The target is a fimbrial subunit from Pseudomonadota, a building block of hair-like bacterial surface fibers. Its binding site spans several strands and neighboring loops, and the binder is a nanobody.

Target sequence: MPQTANRKPQTANRKPQTANRKPQLGAVLGVLALLGPPAHAADGLITITGEITDTTCKIEGKEPPHNLLVTLPKISTSALKTAGQTAGSTLFTIKLTDCPASLSGKVSAYFEHGSTTDFDTDNLIAYTPSADVTAAAATLPASPGTVAQNVQIQIANTDGTQVKLGHPFAEQNSATFTLVNTSSSDTHKTATLRYLARYVKTGDSAISAGKVVSYVQYSIAYP

Starting nanobody: QVQLVESGGGLVQPGGSLRLSCAASGFTFSRSLMTWVRQAPGKGPEWIADIIPDGTTFRDDSTKGRFTISRDNAKNTLYLQMTSLKPEDTALYYCTAAVGLPDEPGTIEDYRGPGTQVTVSS

Computed backbone of the complex, before any changes:
């Protein structure tokens, strides 16, 4: 059962007036209970469920958050001539450590879509930064730079299949990894999540030379 | 029945060379990330290099000029070419595979072989 100590599970309880009804006022000589109109039915009810847990892992031996810098190789514009081509594949890992022994099953990274997501291509928008980026960012920049044309940054699984960043978690195609004991004598769990980052050509026009950056927030999806 | 079997280790003098092999079976080798790891006595495991299906490699800088990972997808075999060997390279060398499970699409499990011993000594 998820436990939410200081996360107040707040439900919005505002009932906006349902569309197109006005209180009907009857004659004021009668009993007031008969004067109100029937409540208008809504078009529907949306139910939203989830789970929040504190039975979680360290990342690289430290308590989250863990921010990563992934540096793609310098490549020639000639490596990216045709829309859909990829180049510069770079492995990065997210190592879960010190997971509680009671935790079992599969984990994955959920790459959270947002302002840096191109929802048509399922890639990260690439930006030309105003200054060199040499350290992992702690927060998603509000203004990451000028949009680079005809190139984006793609997250992929190690078999080369795309992680679809514009899709909900269940449809994102992010690889899952099985939690295992740290050793035969240590029943704390571990998993090493492995993904690729790479350039991808997105348009037909030539790519301008220059530095690029993008950003994606991630969360660990626990079983 | 994922199987990884390493070979090519042995005793070699400092400055020598060895080529390690990892024969793989029971999974789709050509779609798998493959890795070389070594473990010296009393030490934790030390990552050496990764190679993804298209042949792109990622290597630890400390051995970059001396060790080269490669793969032959037609033979389901992973290789480690080691040159200029030093006594500090003495370790058990093993390969790992990141294997997609056929019954659980999208799940990757790591497998390792028993390893091959490399001993660099006069």
């Amino acid at each position: 059962m998820p436990q939410t100590a200081n996360r107040k599970p707040q439900t919005a309880n505002r009932k906006p007036q349902t569309a197109n009804r006005k209180p009907q006022l009857g004659a004021v000589l009668g009993v007031l209970a008969l004067l109100g109109p029937p409540a208008h039915a809504a078009d529907g009810l949306i139910t939203i469920t989830g789970e929040i847990t504190d039975t979680t892992c360290k990342i690289e031996g430290k308590e989250p958050p863990h921010n990563l810098l992934v540096t793609l190789p310098k490549i020639s514009t000639s490596a990216l001539k045709t829309a859909g081509q990829t180049a510069g594949s770079t492995l990065f890992t997210i190592k879960l450590t010190d997971c509680p022994a009671s935790l079992s099953g599969k984990v994955s990274a959920y790459f959270e879509h947002g302002s840096t997501t191109d929802f048509d291509t399922d890639n990260l928008i690439a930006y030309t930064p105003s200054a060199d980026v040499t350290a992992a960012a702690a927060t998603l920049p509000a203004s990451p730079g000028t949009v680079a044309q005809n190139v984006q940054i793609q997250i992929a699984n190690t078999d080369g299949t795309q992680v679809k960043l514009g899709h909900p978690f269940a449809e994102q195609n992010s690889a899952t990894f099985t939690l295992v004991n740290t050793s035969s004598s240590d029943t704390h769990k571990t998993a090493t999540l492995r993904y690729l980052a790479r350039y991808v050509k997105t348009g037909d026009s030539a790519i301008s030379a220059g530095k690029v950056v993008s950003y994606v927030q991630y969360s660990i999806a626990y079983p | 029945q994922v199987q990884l079997v390493e070979s090519g280790g042995g005793l070699v003098q400092p400055g020598g060379s060895l080529r390690l092999s990892c024969a793989a079976s029971g999974f789709t080798f050509s779609r798998s990330l493959m890795t070389w790891v070594r473990q010296a006595p009393g030490k934790g495991p030390e990552w050496i290099a990764d190679i993804i299906p298209d042949g792109t490699t990622f290597r630890d800088d400390s051995t970059k000029g001396r060790f080269t990972i490669s793969r032959d997808n037609a033979k389901n075999t992973l290789y480690l070419q080691m040159t200029s060997l030093k006594p500090e390279d003495t370790a058990l060398y093993y390969c790992t595979a990141a294997v997609g499970l056929p019954d659980e699409p999208g799940t990757i499990e790591d497998y390792r072989g028993p390893g091959t011993q490399v001993t660099v000594s006069s």

Numbering is sequential along each chain, not by an antibody scheme. All structures and outcomes here come from computation, and none has been checked by experiment.

At the start, binder Leu33 in CDR1 and Asp50 and Phe58 in CDR2 gather around target Leu91, while binder Ile52 meets target Leu196. CDR3 pairs its backbone with target Thr176, and its Glu104 and Asp110 form salt bridges with target Lys106 and Arg194, respectively. Each round mutates the parent, the best design so far, and is compared with it.

## Round 1: D50T and I108V

What do threonine in CDR2 and a shorter side chain in CDR3 do together?

Result: The pair is predicted to be deleterious. Binder Thr50 still touches target Leu91, but the pose shifts, and binder Val108 keeps target Phe177 while losing Ala175. Reduced packing may be the cost, though neither mutation is isolated.

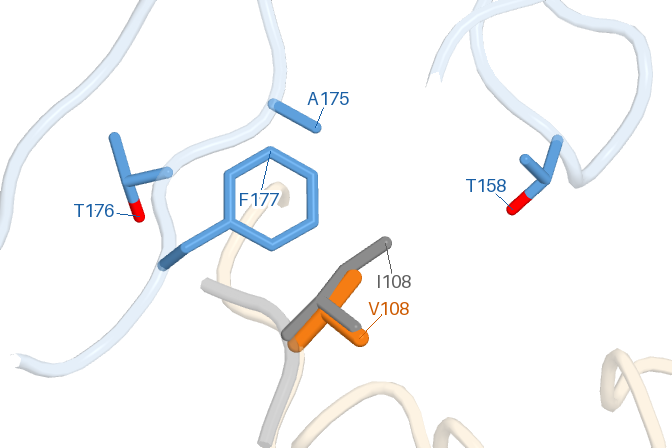
I108V, with the old side chain gray, the new one orange, and target Thr158, Ala175, Thr176 and Phe177 blue. In every panel, a dashed line is a polar contact in that particular model; a bond that most other predictions lack is treated as absent in the text.

## Round 2: L33Q and I108V

What if that valine comes with a polar residue in CDR1?

Result: The prediction is strongly deleterious, and no reliable pose emerges. Binder Leu33 rests against target Leu91, Thr158 and Arg194, and glutamine may suit that packing poorly, but the valine could share the blame.

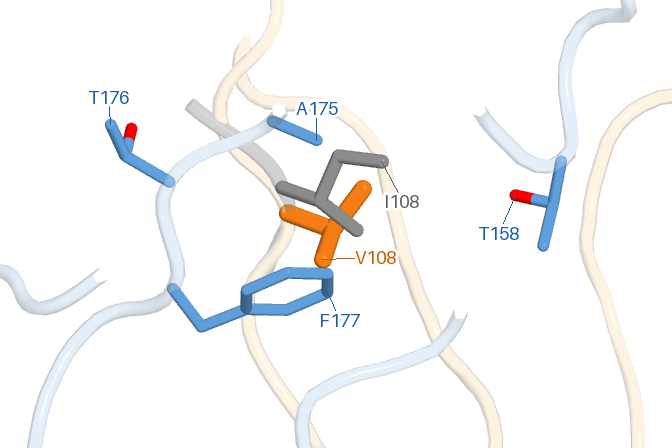
I108V beside target Ala175, Thr176 and Phe177.

## Round 3: E109R

How does a charge reversal in CDR3 fare?

Result: It is predicted to be deleterious. Binder Glu109 lies against target Thr178, an uncharged partner, and the mutant's placement is uncertain, so the contacts do not explain the loss.

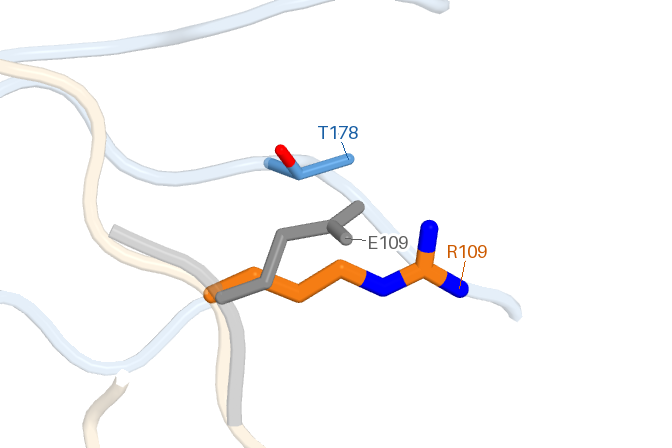
E109R beside target Thr178.

## Round 4: L33Y and D50V

What follows from adding a ring and removing a charge?

Result: A strongly deleterious effect is predicted. Both original residues touch target Leu91, and the mutant has no dependable pose. Crowding by tyrosine is one possible cause.

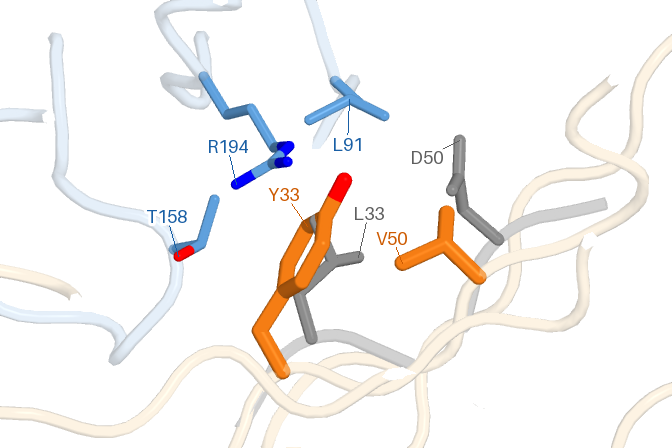
L33Y and D50V near target Leu91, Thr158 and Arg194.

## Round 5: G106F and I108N

What happens when CDR3 gains bulk at one position and polarity at another?

Result: Together they are predicted to be strongly deleterious. Binder Gly106 and Ile108 both hydrogen-bond to the backbone of target Thr176. Either mutation might disturb that pairing, but there is no trustworthy pose to inspect.

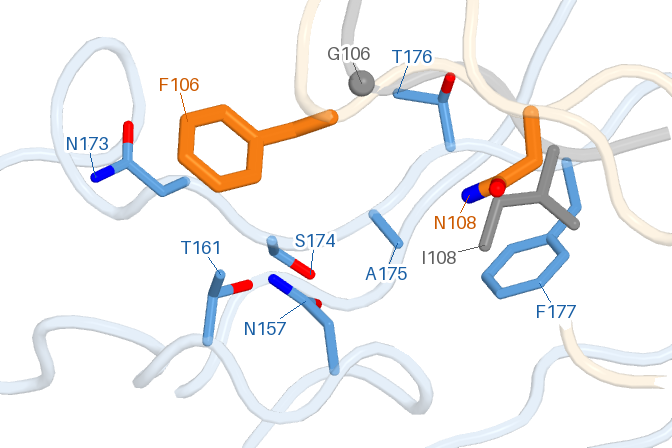
G106F and I108N near target Asn157, Ala175, Thr176 and Phe177.

## Round 6: F58Y

Does one added hydroxyl matter?

Result: Yes, it is predicted to be strongly deleterious. Binder Phe58 lies across target Ser89, Thr90 and Leu91, whereas the tyrosine variant cannot be placed reliably. The hydroxyl may lack room or a polar partner.

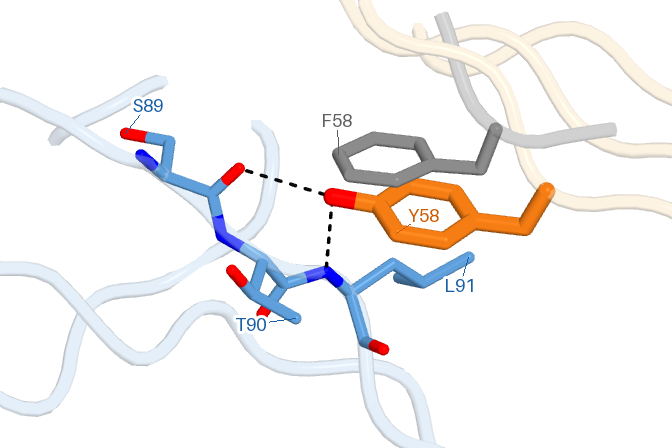
F58Y beside target Ser89, Thr90 and Leu91.

## Round 7: T107D

What does another acid do in CDR3?

Result: The change is predicted to be neutral, and the parent stays. Binder Asp107 keeps the hydrogen bond to target Thr176 and still touches Lys106, though without hydrogen-bonding to it. As the pose shifts, that lysine's salt bridge passes from binder Glu104 to Glu109, perhaps an even trade.

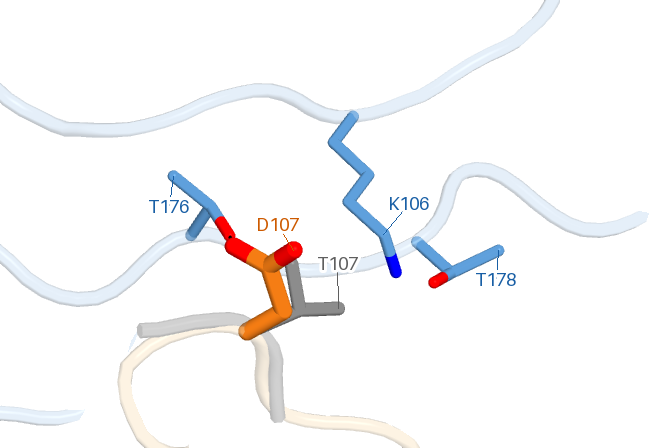
T107D with target Lys106, Thr176 and Thr178.

## Round 8: T107F

And an aromatic ring at the same position?

Result: Here the prediction is strongly deleterious, with the pose unresolved. Threonine and aspartate can both hydrogen-bond to target Thr176 through their side chains. Phenylalanine cannot, and its bulk may also interfere.

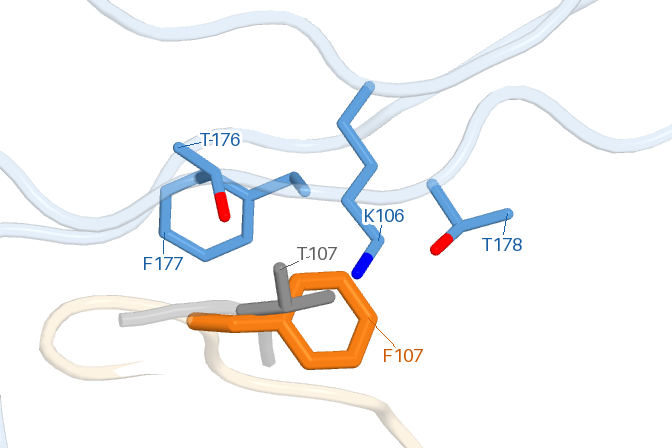
T107F with target Lys106, Thr176, Phe177 and Thr178.

## Round 9: G106L

What if the binder's Gly106 alone changes, to leucine?

Result: This is predicted to be beneficial, and G106L enters the parent. Binder Leu106 keeps the backbone pairing with target Thr176 and reaches Asn157, Asn173 and Ala175, plausibly filling space that glycine leaves empty. The pose shifts, and target Thr178 gains a backbone hydrogen bond with binder Ile108 while losing contact with binder Glu109.

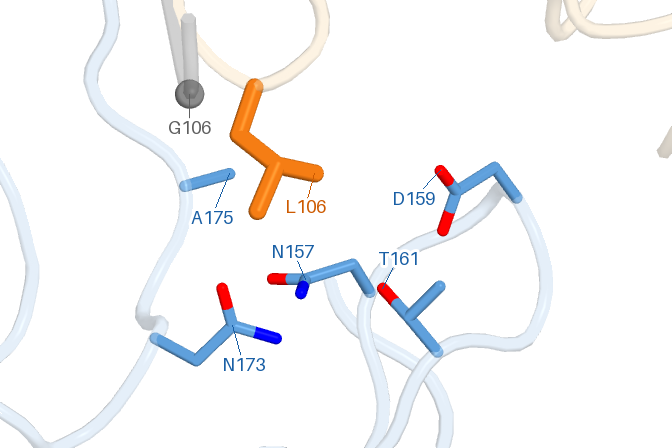
G106L among target Asn157, Asn173 and Ala175.

## Round 10: I52M and I108L

How do two swaps among hydrophobic residues compare with the new parent?

Result: They are predicted to be strongly deleterious. Binder Met52 still meets target Leu196, and binder Leu108 retains its backbone bonds and contact with target Phe177. Elsewhere, binder Arg31 loses a salt bridge to target Asp159, and binder Leu106 leaves target Asn173. Contacts at the mutated positions do not explain so large a drop.

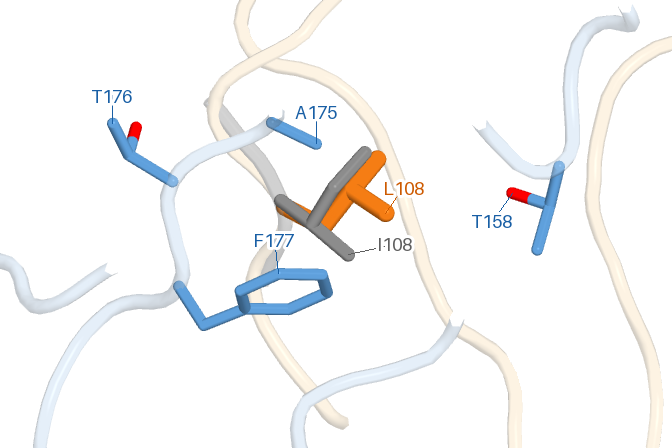
I108L beside target Ala175, Thr176 and Phe177.

## Round 11: R31N and I108N

What comes of placing asparagine in both CDR1 and CDR3?

Result: The predicted effect is strongly deleterious. Binder Asn31 only grazes target Asp159, giving up the salt bridge. Binder Asn108 adds hydrogen bonds to target Thr176 and Thr178 but sets a polar amide against Phe177. Either change could outweigh the added bonds.

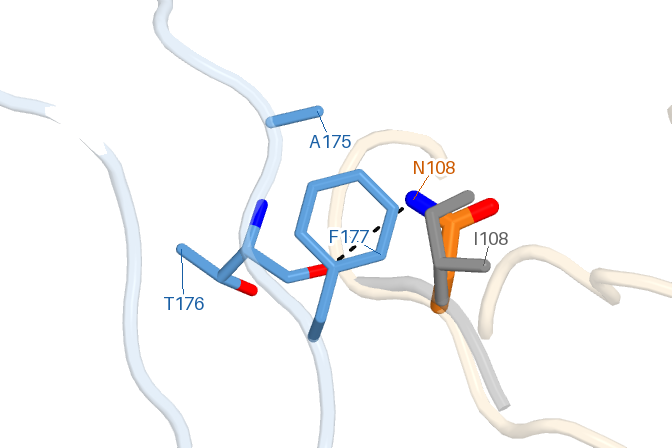
I108N beside target Ala175, Thr176 and Phe177.

## Round 12: L101Q

Does it matter if binder Leu101 becomes polar?

Result: The mutation is predicted to be neutral and is not kept. Leucine only brushes target Lys106, and glutamine makes no lasting contact. Shifts elsewhere may cancel: binder Asp103 replaces Glu104 in the salt bridge, and binder Ile108 gains target Ala175 but loses its backbone bond to Thr178.

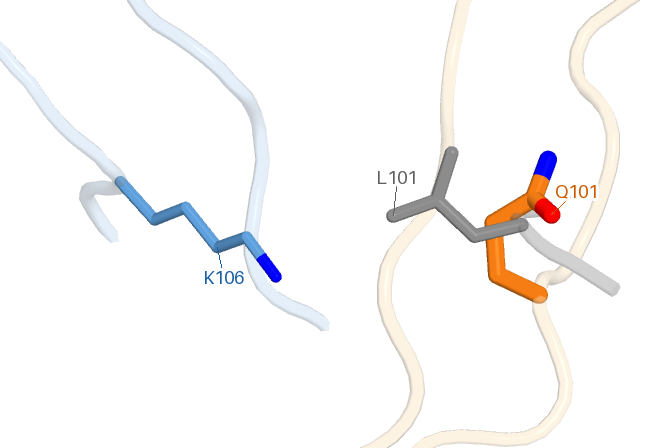
L101Q near target Lys106.

## Round 13: I52L and I108T

What about exchanging these two isoleucines for leucine and threonine?

Result: A deleterious outcome is predicted. Binder Leu52 stays on target Leu196, while binder Thr108 keeps its backbone bonds but loses target Phe177. Binder Arg31 also loses its salt bridge, and new packing elsewhere apparently fails to compensate.

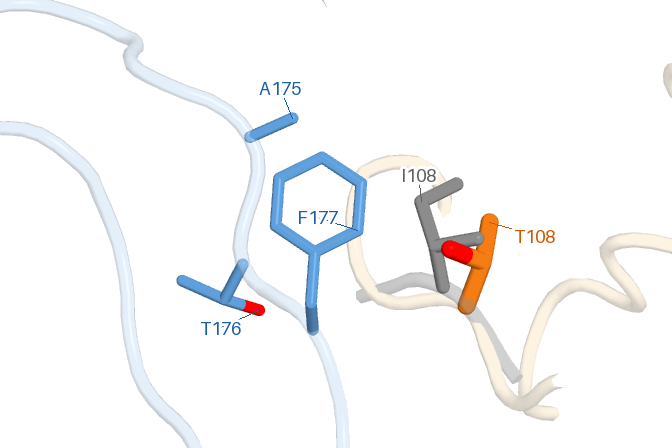
I108T beside target Ala175, Thr176 and Phe177.

## Round 14: I108Y

How does binder position 108 respond to an aromatic ring?

Result: Tyrosine is predicted to be beneficial and joins G106L in the parent. Binder Tyr108 covers target Ala175 as well as Phe177, keeps the backbone pairing and adds a hydrogen bond to Thr178. Some neighboring contacts come and go, but the broader side chain seems to suit this nonpolar patch.

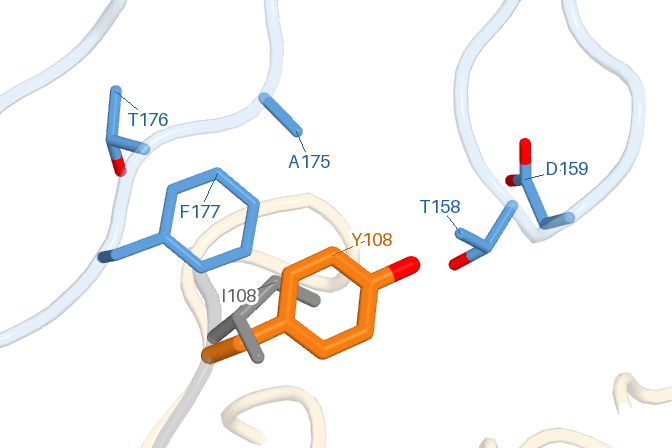
I108Y among target Thr158, Asp159, Ala175 and Phe177.

## Round 15: D50T and G100L

What happens when D50T returns with a different companion?

Result: The combination is predicted to be beneficial, and both mutations are carried forward. Binder Thr50 touches target Leu91 as aspartate does, while binder Leu100 has no stable target contact. Binder Phe58, Thr107 and Glu109 gain target Leu196, Lys106 and Val180, respectively, and binder Leu33 loses target Leu91. Removing a charge beside leucine may help, or Leu100 may shape CDR3; their contributions cannot be separated.

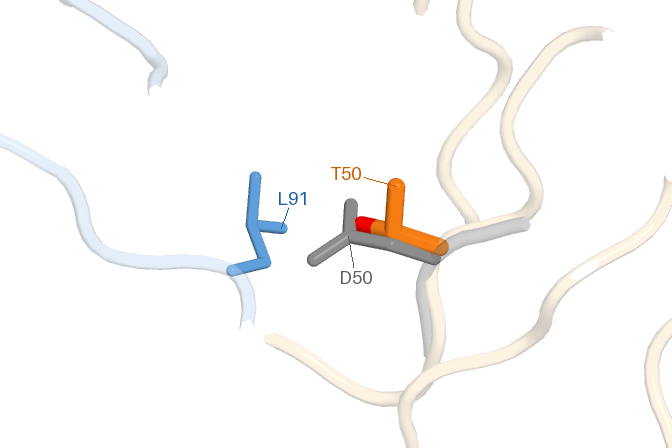
D50T beside target Leu91.

## Round 16: L33F and E104D

What do a larger hydrophobic residue and a shorter acid bring?

Result: They are predicted to be strongly deleterious. Binder Phe33 adds contact with target Leu91, and binder Asp104 keeps the salt bridge. However, CDR3 loses contacts with target Asn157 and Val180 and a hydrogen bond to Thr178, suggesting that one or both mutations unsettle the loop.

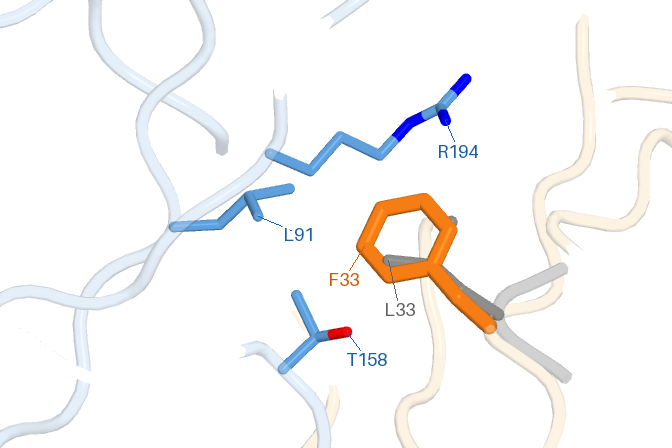
L33F with target Leu91, Thr158 and Arg194.

## What the target wants

The best design comes from round 15, carries D50T, G100L, G106L and I108Y, and is predicted to be far better than the start, with a confidently modelled interface.

Final sequence: QVQLVESGGGLVQPGGSLRLSCAASGFTFSRSLMTWVRQAPGKGPEWIATIIPDGTTFRDDSTKGRFTISRDNAKNTLYLQMTSLKPEDTALYYCTAAVLLPDEPLTYEDYRGPGTQVTVSS

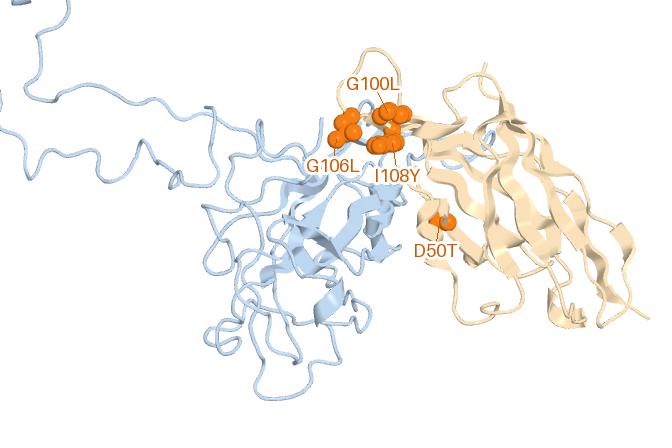
The final complex, with the target pale blue, the binder pale orange and the mutated side chains as orange spheres.

The predictions favor a CDR3 whose backbone pairs with target Thr176 and Thr178. Along it, they favor leucine at binder position 106 against target Asn157 and Ala175, a small hydrogen-bonding residue at 107, and tyrosine at 108 over target Ala175 and Phe177. The best design retains binder Glu109, along with Glu104 and Asp110 facing target Lys106 and Arg194.

Across the patch formed by target Leu91, Thr158 and Leu196, the predictions favor keeping binder Leu33, Ile52 and Phe58, with Thr50 supported only alongside Leu100. In the binder, they argue against tyrosine at 58, phenylalanine at 107 and arginine at 109. Aromatic or polar residues at 33, and leucine or smaller or polar non-aromatic residues at 108, also look unfavorable, although that evidence comes entirely from paired mutations.